A nanobody on the strand-and-helix face of a RelE toxin: a design review

The target is the addiction module toxin RelE from an Acidobacteriota bacterium, possibly a single domain of it. RelE toxins are the toxic half of bacterial toxin–antitoxin pairs. Structures and effects alike are computed, each effect by comparing modelled interfaces, and nothing here has been measured.

Target sequence: MLEVMKYKQTIQDAASECGCRFQSVSEAQTGNGWKRYRVEYQKDSGRRERIFIYLFDKSTDASVKDDVVRGIRYQEELSQQIAAAVAESA

The site has two parts. One is a set of strands bearing aromatic residues (Trp34, Phe52, Tyr54) and arginines (Arg36, Arg38, Arg50), with Phe56 in a loop beside them. The other is a helical stretch with Asp66, Asp67, Arg70, Gly71, Tyr74, Gln75 and Leu78.

The binder is a nanobody, a single antibody domain that binds through three loops, CDR1 to CDR3. Both chains are numbered sequentially from their first residue.

Starting binder sequence: QVQLVETGGGLVQAGGSLRLSCATSGFNIGQDITGWYRQAPGKERELVASIFSFTKTKYADSVKGRFTISRDNAKNTISLEMNSLKPDDTAVYYCNIESAEDGGKNNWGQGTQVTVSS

Modelled complex:
Amino acid sequence: MLEVMKYKQTIQDAASECGCRFQSVSEAQTGNGWKRYRVEYQKDSGRRERIFIYLFDKSTDASVKDDVVRGIRYQEELSQQIAAAVAESA
Amino acid sequence: QVQLVETGGGLVQAGGSLRLSCATSGFNIGQDITGWYRQAPGKERELVASIFSFTKTKYADSVKGRFTISRDNAKNTISLEMNSLKPDDTAVYYCNIESAEDGGKNNWGQGTQVTVSS
Repeated sequence: MLEVMKYKQTIQDAASECGCRFQSVSEAQTGNGWKRYRVEYQKDSGRRERIFIYLFDKSTDASVKDDVVRGIRYQEELSQQIAAAVAESA
Repeated sequence: QVQLVETGGGLVQAGGSLRLSCATSGFNIGQDITGWYRQAPGKERELVASIFSFTKTKYADSVKGRFTISRDNAKNTISLEMNSLKPDDTAVYYCNIESAEDGGKNNWGQGTQVTVSS
């Protein structure tokens, strides 16, 4: 069982606050021993995306929620910038 | 194609300040673990400061309160402000990005020399 699974409800709730549906969480290994996890979510359009969050010894539900919310906001802003750049070069 | 280029090193007297900058390209530094490491002669490379989430940083105990790491995602830069420098801070400083997309692959700059005279 992944350590991150104790935060599953918090991750689901955080995604919902961003207007997204939680899909899955899985381990993402790092070269420096960080506890990194891949969180997949889905938009209302059906588009699937992912973010990465981290656990550390002092992680709490609040810190995990903050990482999920900020991660989704960053990924969605990046997706919008890419879509805008593609449309402009077309 | 990825690049990391450190600037801002040099010679400074003890008690002085320097600001290191790392210009990056080809990275999504907002989702990556980013930071600064240093290596003094005869020693292993050690973590100085790292940004590992949107609001979380880690500092080596020897630099806490004196060094500040920052990241500007729009400018693709990672910076290290170094104050109250000591001779023991003398080292080559390396910018590091651990890419989330490549399964944690570490990427290193060429390094910049910081020399603190007593």

In the starting model, CDR1 and CDR2 cover the aromatic strands and the helix, with binder Phe54 against target Arg70, Gly71 and Tyr74. CDR3 lies along the strands, where binder Glu101 forms a salt bridge with target Arg50. Each mutant below is compared with the parent sequence, meaning the best design so far.

The first mutant combines Ser53Thr and Lys56Gln in CDR2 with Ala100Pro in CDR3. In the parent, Ser53 only grazes target Asp67, Lys56 lies against target Phe56, and Ala100 sits on target Phe52. Per the run, the trio appears to be neutral for predicted binding, and the parent stays. Thr53 gains a hydrogen bond to Asp67, Gln56 keeps Phe56, and Pro100 touches Arg36 as well as Phe52. Meanwhile binder Glu98 loses its contacts with target Thr30, Gly31 and Asn32, so gains and losses may cancel.

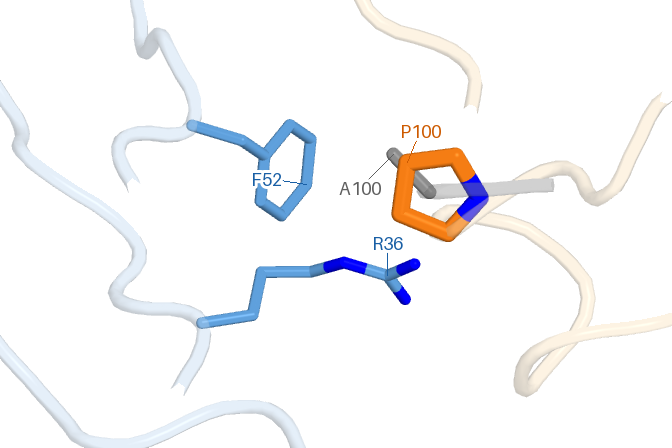
Close-up of Ala100Pro near target Arg36 and Phe52, with the old side chain gray, the new one orange and the target's residues blue. The close-ups each come from a single predicted structure, whose polar contacts are dashed; the description keeps to bonds found in a majority of the models.

The second mutant is Gly104Tyr in CDR3. Gly104 shares a backbone-to-backbone hydrogen bond with target Gly31. In simulations of the complex, the Gly104Tyr variant is predicted to bind less favorably than the parent sequence, which is kept. The model does not place Tyr104 reliably, so its contacts cannot explain the loss; a large ring replacing a bare glycine may simply be hard to fit.

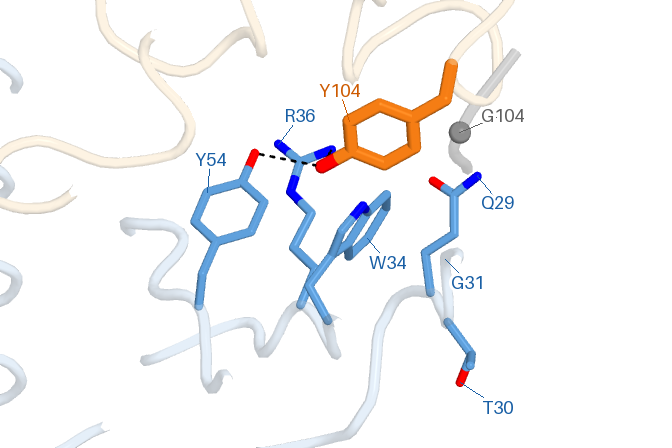
Close-up of Gly104Tyr with target Gln29, Thr30, Gly31, Trp34, Arg36 and Tyr54.

The next mutant joins Phe52Tyr in CDR2 to Glu98Lys and Ala100Val in CDR3. Binder Phe52 rests on target Trp34 and Phe56, Glu98 hydrogen-bonds to Thr30, Asn32 and the backbone of Gly31, and Ala100 touches target Phe52. What the combination produces, where the target is concerned, is weaker predicted binding, and the parent stands. None of the three new side chains is placed with confidence. Lys98 does bring positive charge to an arginine-rich surface, a plausible handicap, but the three mutations cannot be separated.

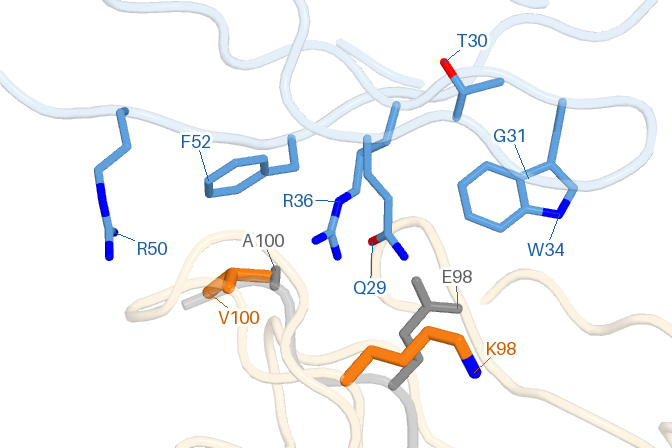
Close-up of Glu98Lys and Ala100Val with target residues including Arg36, Arg50 and Phe52.

Asn106Glu, also in CDR3, replaces a residue that hydrogen-bonds to target Asn32. The mutation is modelled to make the binder hold the target no differently, so it is not carried forward. Glu106 finds no lasting partner on the target, while binder Glu101 picks up contact with target Phe52. The lost hydrogen bond probably contributes little.

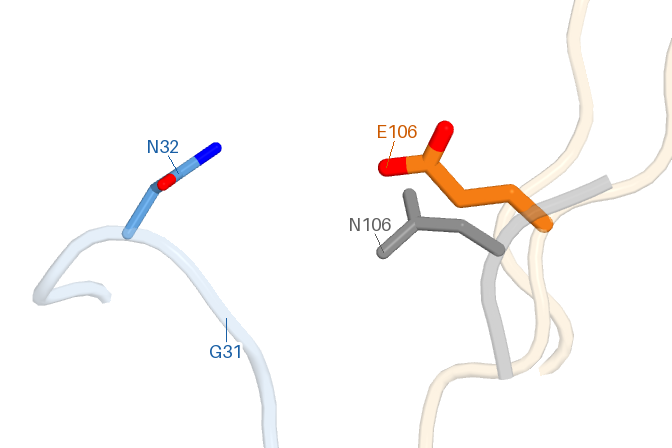
Close-up of Asn106Glu with target Gly31 and Asn32.

Another mutant pairs Lys56Arg and Lys58Ile in CDR2 with Ser99Asp in CDR3. Lys56 lies on target Phe56, Lys58 on target Trp34, and Ser99 is only marginally close to Arg36. Bearing these substitutions, the binder is predicted to hold the target far more strongly, and it becomes the new parent sequence. Arg56 stays on Phe56, Ile58 comes only marginally near it, and Asp99 has no stable contact. Elsewhere, Ser53 reaches Tyr54, Thr55 reaches Asp67 and Ala100 reaches Arg36, while Glu98 again loses Thr30, Gly31 and Asn32. These modest shifts do not account for so large a gain, and the credit remains shared.

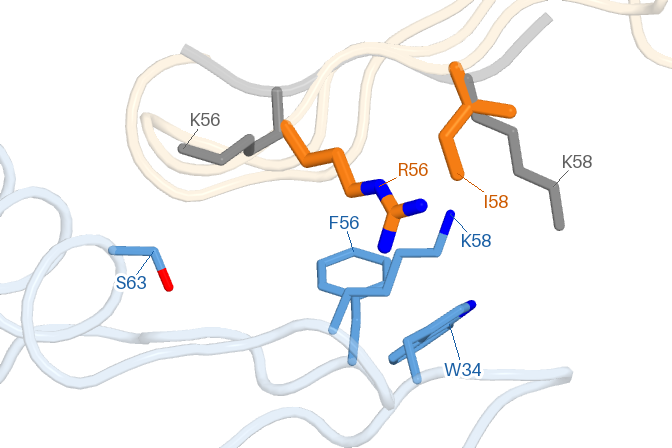
Close-up of Lys56Arg and Lys58Ile with target Trp34, Phe56, Lys58 and Ser63.

Asp99Ser then restores the original residue at position 99, where the aspartate had no settled contact. Per the run, Asp99Ser appears to boost predicted binding, and the parent is updated. Ser99 itself only skims Arg36, but Ile29 gains a backbone hydrogen bond to Tyr74 and Glu98 a salt bridge with Arg36. The aspartate was therefore probably not needed for the previous gain, which points to the Arg56 and Ile58 pair.

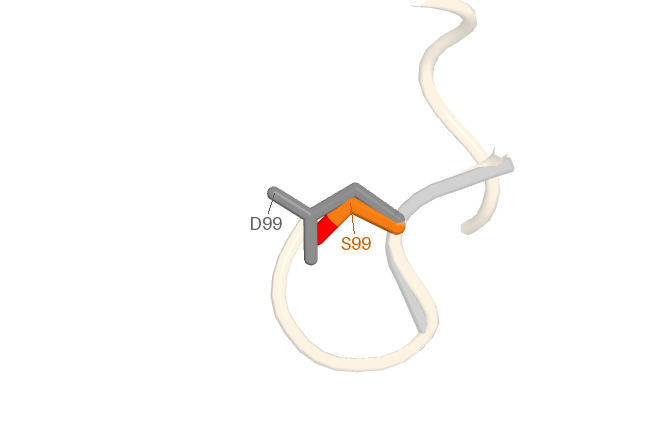
Close-up of Asp99Ser, with no target residue close enough to be drawn.

Gly30Tyr falls in CDR1, where the glycine's backbone hydrogen-bonds to target Tyr74. In simulations of the complex, the Gly30Tyr variant is expected to bind less favorably than the parent, which is retained. Tyr30 makes side-chain contact with Tyr74, but the backbone hydrogen bonds of residues 30 and 29 disappear, as do Asn28's contact with Leu78 and Gln31's with Tyr74. The bulky side chain probably disturbs its neighbors.

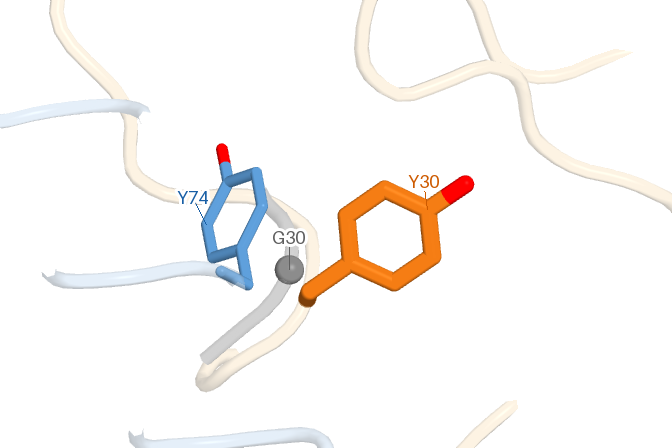
Close-up of Gly30Tyr beside target Tyr74.

Glu98Asn changes the CDR3 residue that now forms a salt bridge with target Arg36. What Glu98Asn produces, where the target is concerned, is tighter predicted binding, and this mutant becomes the parent sequence. Asn98 hydrogen-bonds to Arg36 through both its side chain and its backbone. A small, neutral, polar side chain seems to suit this spot better than a full negative charge.

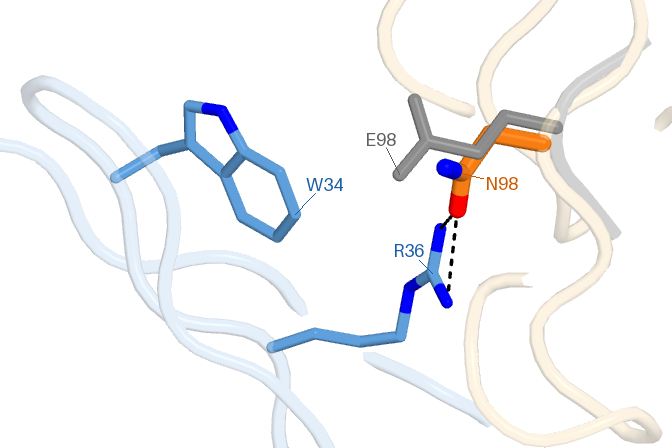
Close-up of Glu98Asn with target Trp34 and Arg36.

The following mutant carries Asn28Lys and Ile33Phe in CDR1 and Phe54Val in CDR2. Asn28 touches Tyr74 and Leu78; Ile33 touches Trp34, Arg36 and Tyr54; Phe54 covers Arg70, Gly71 and Tyr74. The three together are predicted to make the binder hold the target far worse, so the parent remains. Lys28 has no lasting contact. Phe33 gains Phe56 and a backbone hydrogen bond to Tyr54 but leaves Arg36, and Val54 gives up Gly71. Valine's smaller surface may be part of the problem, though the shares cannot be assigned here.

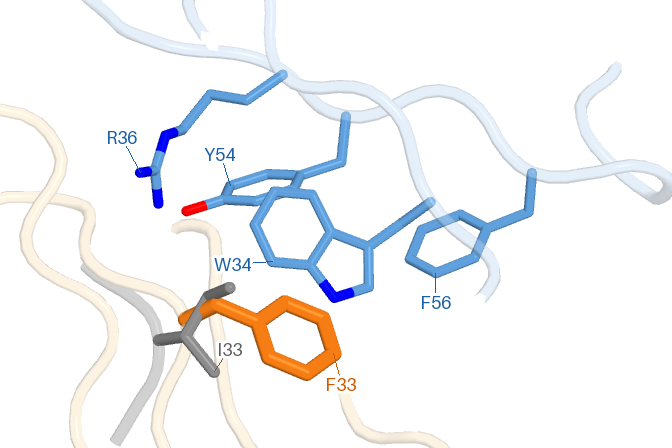
Close-up of Ile33Phe with target Trp34, Arg36, Tyr54 and Phe56.

Gly104Tyr returns, now on a changed parent in which Gly104 merely approaches Gln29 and Arg36. Bearing the Gly104Tyr substitution, the binder is predicted to hold the target less strongly, and it is set aside. This time the tyrosine is placed, against Ala28, Gln29 and Arg36, yet Glu101 loses its salt bridge with Arg38. The added contact apparently does not repay that loss.

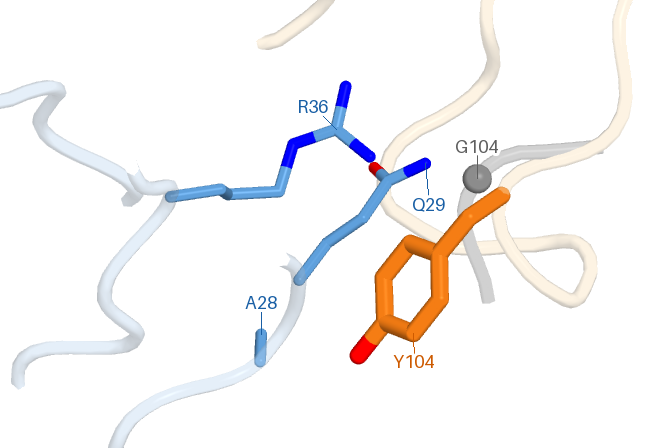
Close-up of Gly104Tyr with target Ala28, Gln29 and Arg36.

Arg56Thr in CDR2 is next combined with Asn98Glu and Ala100Trp in CDR3. Arg56 lies on Phe56, Asn98 holds Arg36 by two kinds of hydrogen bond, and Ala100 touches Arg36 and target Phe52. Per the run, the combination appears to compromise predicted binding severely, and the parent is unchanged. No new side chain has a trustworthy position. Tryptophan is much larger than alanine and may crowd the strands, but any of the three could contribute.

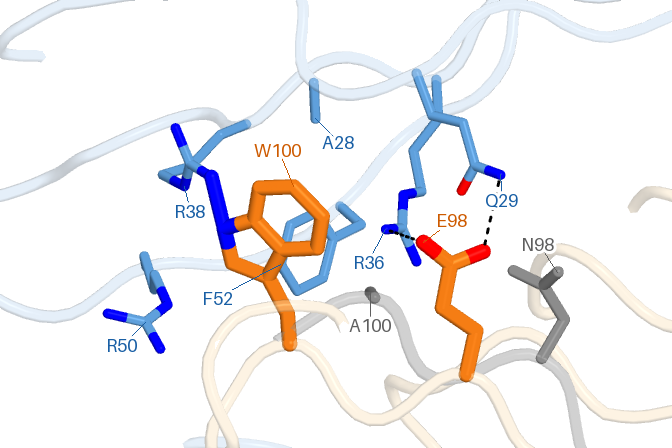
Close-up of Ala100Trp and Asn98Glu with target residues including Arg36, Arg38, Arg50 and Phe52.

Phe54Val is now tested alone, removing the ring that covers Arg70, Gly71 and Tyr74. In simulations of the complex, the Phe54Val variant is predicted to bind less favorably than the parent, which is kept. Val54 still meets Arg70 and Tyr74 but no longer Gly71. The smaller side chain likely buries less surface, and this probably explains part of the earlier triple mutant's loss.

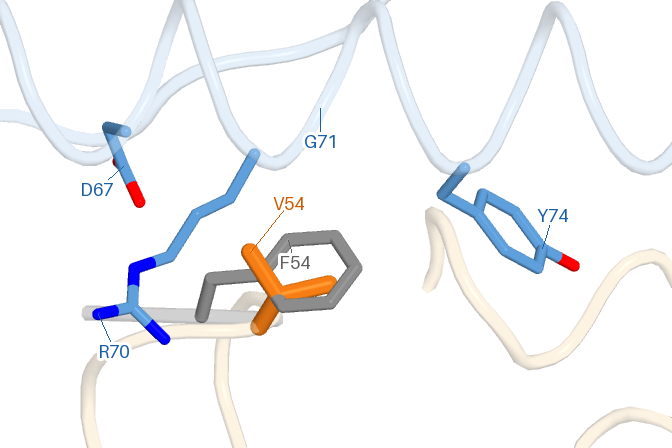
Close-up of Phe54Val with target Asp67, Arg70, Gly71 and Tyr74.

A further mutant has Asp32Gly in CDR1 with Asn98Trp and Gly103Tyr in CDR3. Asp32 has slight contact with Tyr54, Asn98 hydrogen-bonds to Arg36, and Gly103 has slight contact with Gln29. What this trio produces, where the target is concerned, is much weaker predicted binding, and it is dropped. The new side chains are not confidently positioned. Replacing small, polar Asn98 with a bulky ring is a likely contributor, not a proven one.

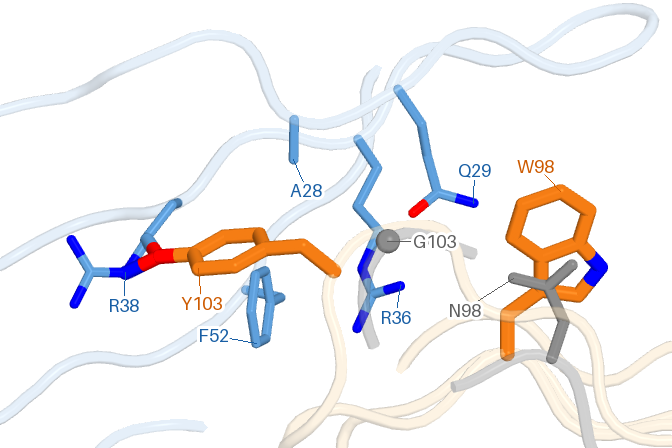
Close-up of Gly103Tyr and Asn98Trp with target residues including Gln29, Arg36 and Phe52.

Ser99Gly removes a side chain that only brushes Arg36. The mutation is modelled to make the binder hold the target no differently, and the parent stays. Gly99 gains a backbone hydrogen bond to Arg36, and Thr55 touches Asp67. The serine side chain seems dispensable.

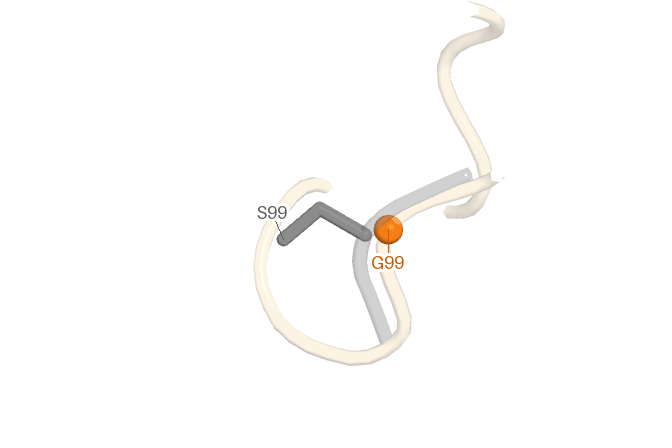
Close-up of Ser99Gly, with no target residue close enough to be drawn.

Ile33Pro alters the CDR1 residue lying on Trp34, Arg36 and Tyr54. Bearing the Ile33Pro substitution, the binder is predicted to hold the target less strongly, so it is not adopted. Pro33 keeps Trp34 and Tyr54 but loses Arg36. Nearby, Gly30's and Gln31's backbone hydrogen bonds, to Tyr74 and Tyr54, vanish too. New hydrogen bonds from Ser53 to Asp67 and from Arg56 to the backbone of Ser63 do not make up the difference. Proline's rigidity may disrupt the loop.

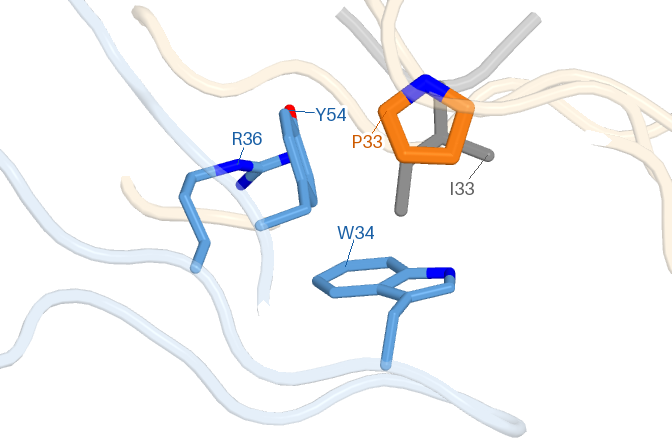
Close-up of Ile33Pro with target Trp34, Arg36 and Tyr54.

Asn28Asp in CDR1, Thr55Ser in CDR2 and Gly103Arg in CDR3 come together. Asn28 touches Tyr74 and Leu78, Thr55 touches Phe56 and hydrogen-bonds to Asp67, and Gly103 is barely within reach of Gln29. Per the run, the set appears to be neutral for predicted binding, and the parent remains. Asp28 gains a hydrogen bond to Tyr74 but drops Leu78; Ser55 keeps Asp67 but drops Phe56; Arg103 adds little. The first two swaps preserve size and polarity fairly well, which may be why they are tolerated.

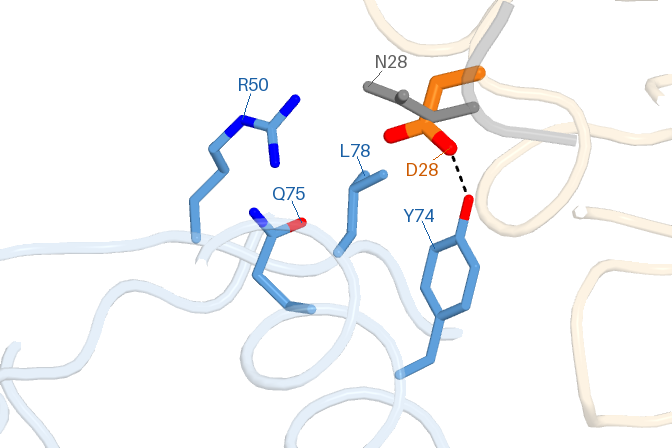
Close-up of Asn28Asp with target Arg50, Tyr74, Gln75 and Leu78.

Arg56Tyr in CDR2 is joined by Asn98Glu and Ser99Thr in CDR3. The old residues touch Phe56, hydrogen-bond to Arg36 and skim Arg36, respectively. In simulations of the complex, this variant is expected to bind less favorably than the parent, which is retained. Tyr56 keeps Phe56, Thr99 changes little, and Glu98 trades both hydrogen bonds for a salt bridge with Arg36. That reverses an exchange already predicted to help, though Arg56Tyr may also play a part.

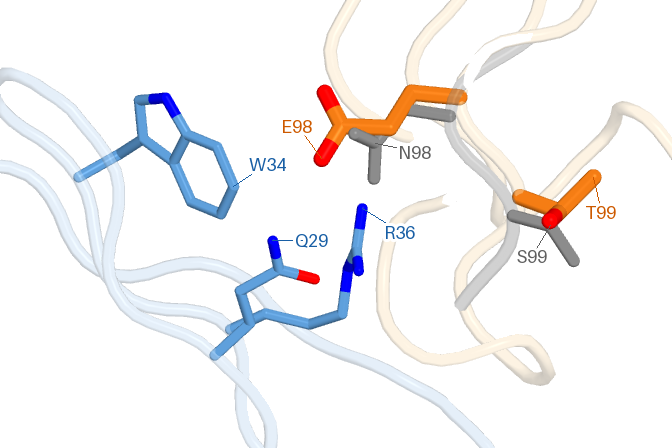
Close-up of Asn98Glu and Ser99Thr with target Gln29, Trp34 and Arg36.

Asn98Lys tests position 98 alone, again replacing the residue that hydrogen-bonds to Arg36 through side chain and backbone. What Asn98Lys produces, where the target is concerned, is far weaker predicted binding, and the parent stands. Lys98 keeps only the backbone hydrogen bond. Its positive charge probably repels Arg36.

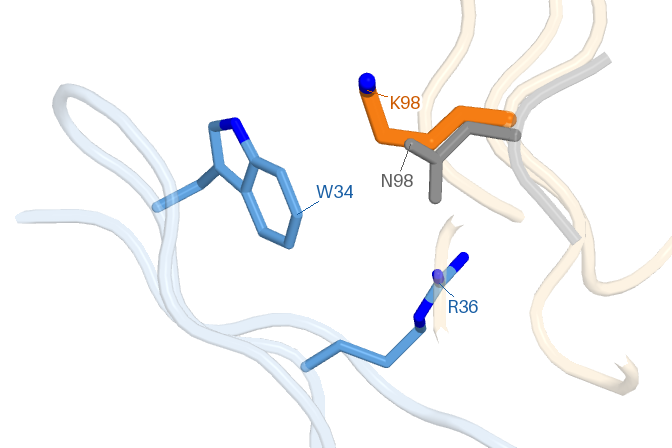
Close-up of Asn98Lys with target Trp34 and Arg36.

Gln31Asn shortens a busy CDR1 side chain that touches Ile51 and Tyr74 and hydrogen-bonds to Gln75 and to the backbone of target Phe52; the residue's own backbone bonds to Tyr54. The mutation is predicted to make the binder hold the target no differently, so the parent is kept. Asn31 retains the backbone bond and touches Phe52, but the other contacts go, along with Glu101's salt bridge to Arg38. New contacts from Phe54 and Thr55 to Asp67 may compensate.

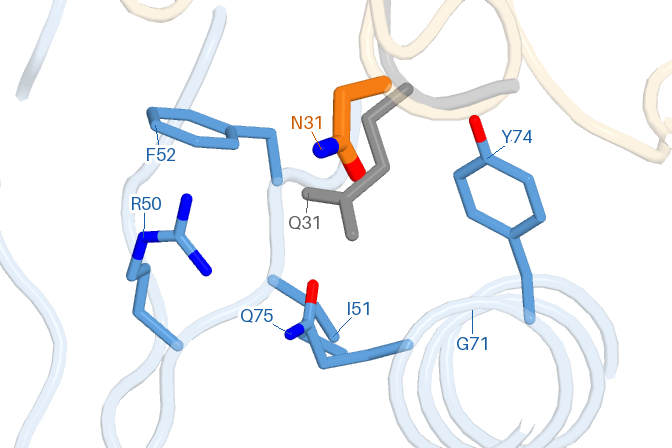
Close-up of Gln31Asn with target residues including Ile51, Phe52, Tyr74 and Gln75.

The best design overall is the Glu98Asn mutant. It differs from the starting sequence by Lys56Arg, Lys58Ile and Glu98Asn, and its predicted binding is far stronger.

Final binder sequence: QVQLVETGGGLVQAGGSLRLSCATSGFNIGQDITGWYRQAPGKERELVASIFSFTRTIYADSVKGRFTISRDNAKNTISLEMNSLKPDDTAVYYCNINSAEDGGKNNWGQGTQVTVSS

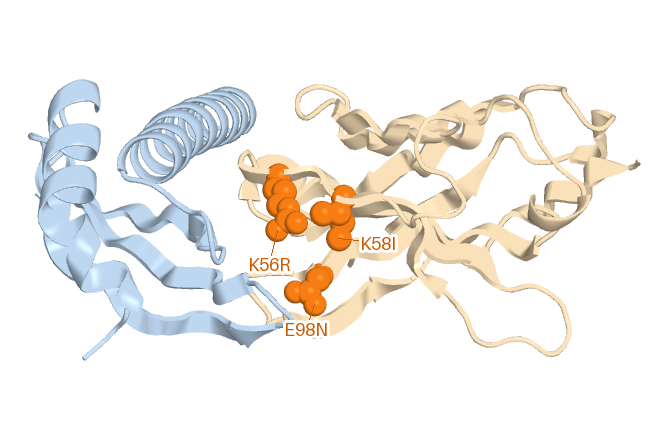
The whole final complex, with the target pale blue, the binder pale orange and the side chains that differ from the start shown as orange spheres.

What the predictions favor is a binder that meets each part of this site with a different chemistry. Against Arg36, position 98 wants a small, neutral, polar side chain: asparagine is favored over glutamate, and lysine is strongly disfavored. Against Arg70, Gly71 and Tyr74, position 54 favors a full aromatic ring over valine. Position 33, over Trp34 and Tyr54, favors isoleucine over proline; phenylalanine was seen only in a losing combination. In CDR2, Arg56 and Ile58 are favored as a pair, with their separate shares unknown. Glu101, never varied, pairs with Arg38 and Arg50 and is worth keeping.

Positions 30 and 104 favor glycine, and tyrosine is predicted to cost binding at both. Position 100 is probably best kept small, although valine and tryptophan were tried only alongside other changes. There is more freedom at 99, where serine and glycine serve equally but aspartate is predicted to be worse, and at 31, where asparagine matches glutamine. Above all, the predictions advise against placing positive charge beside Arg36, or bulk at the glycines of positions 30 and 104.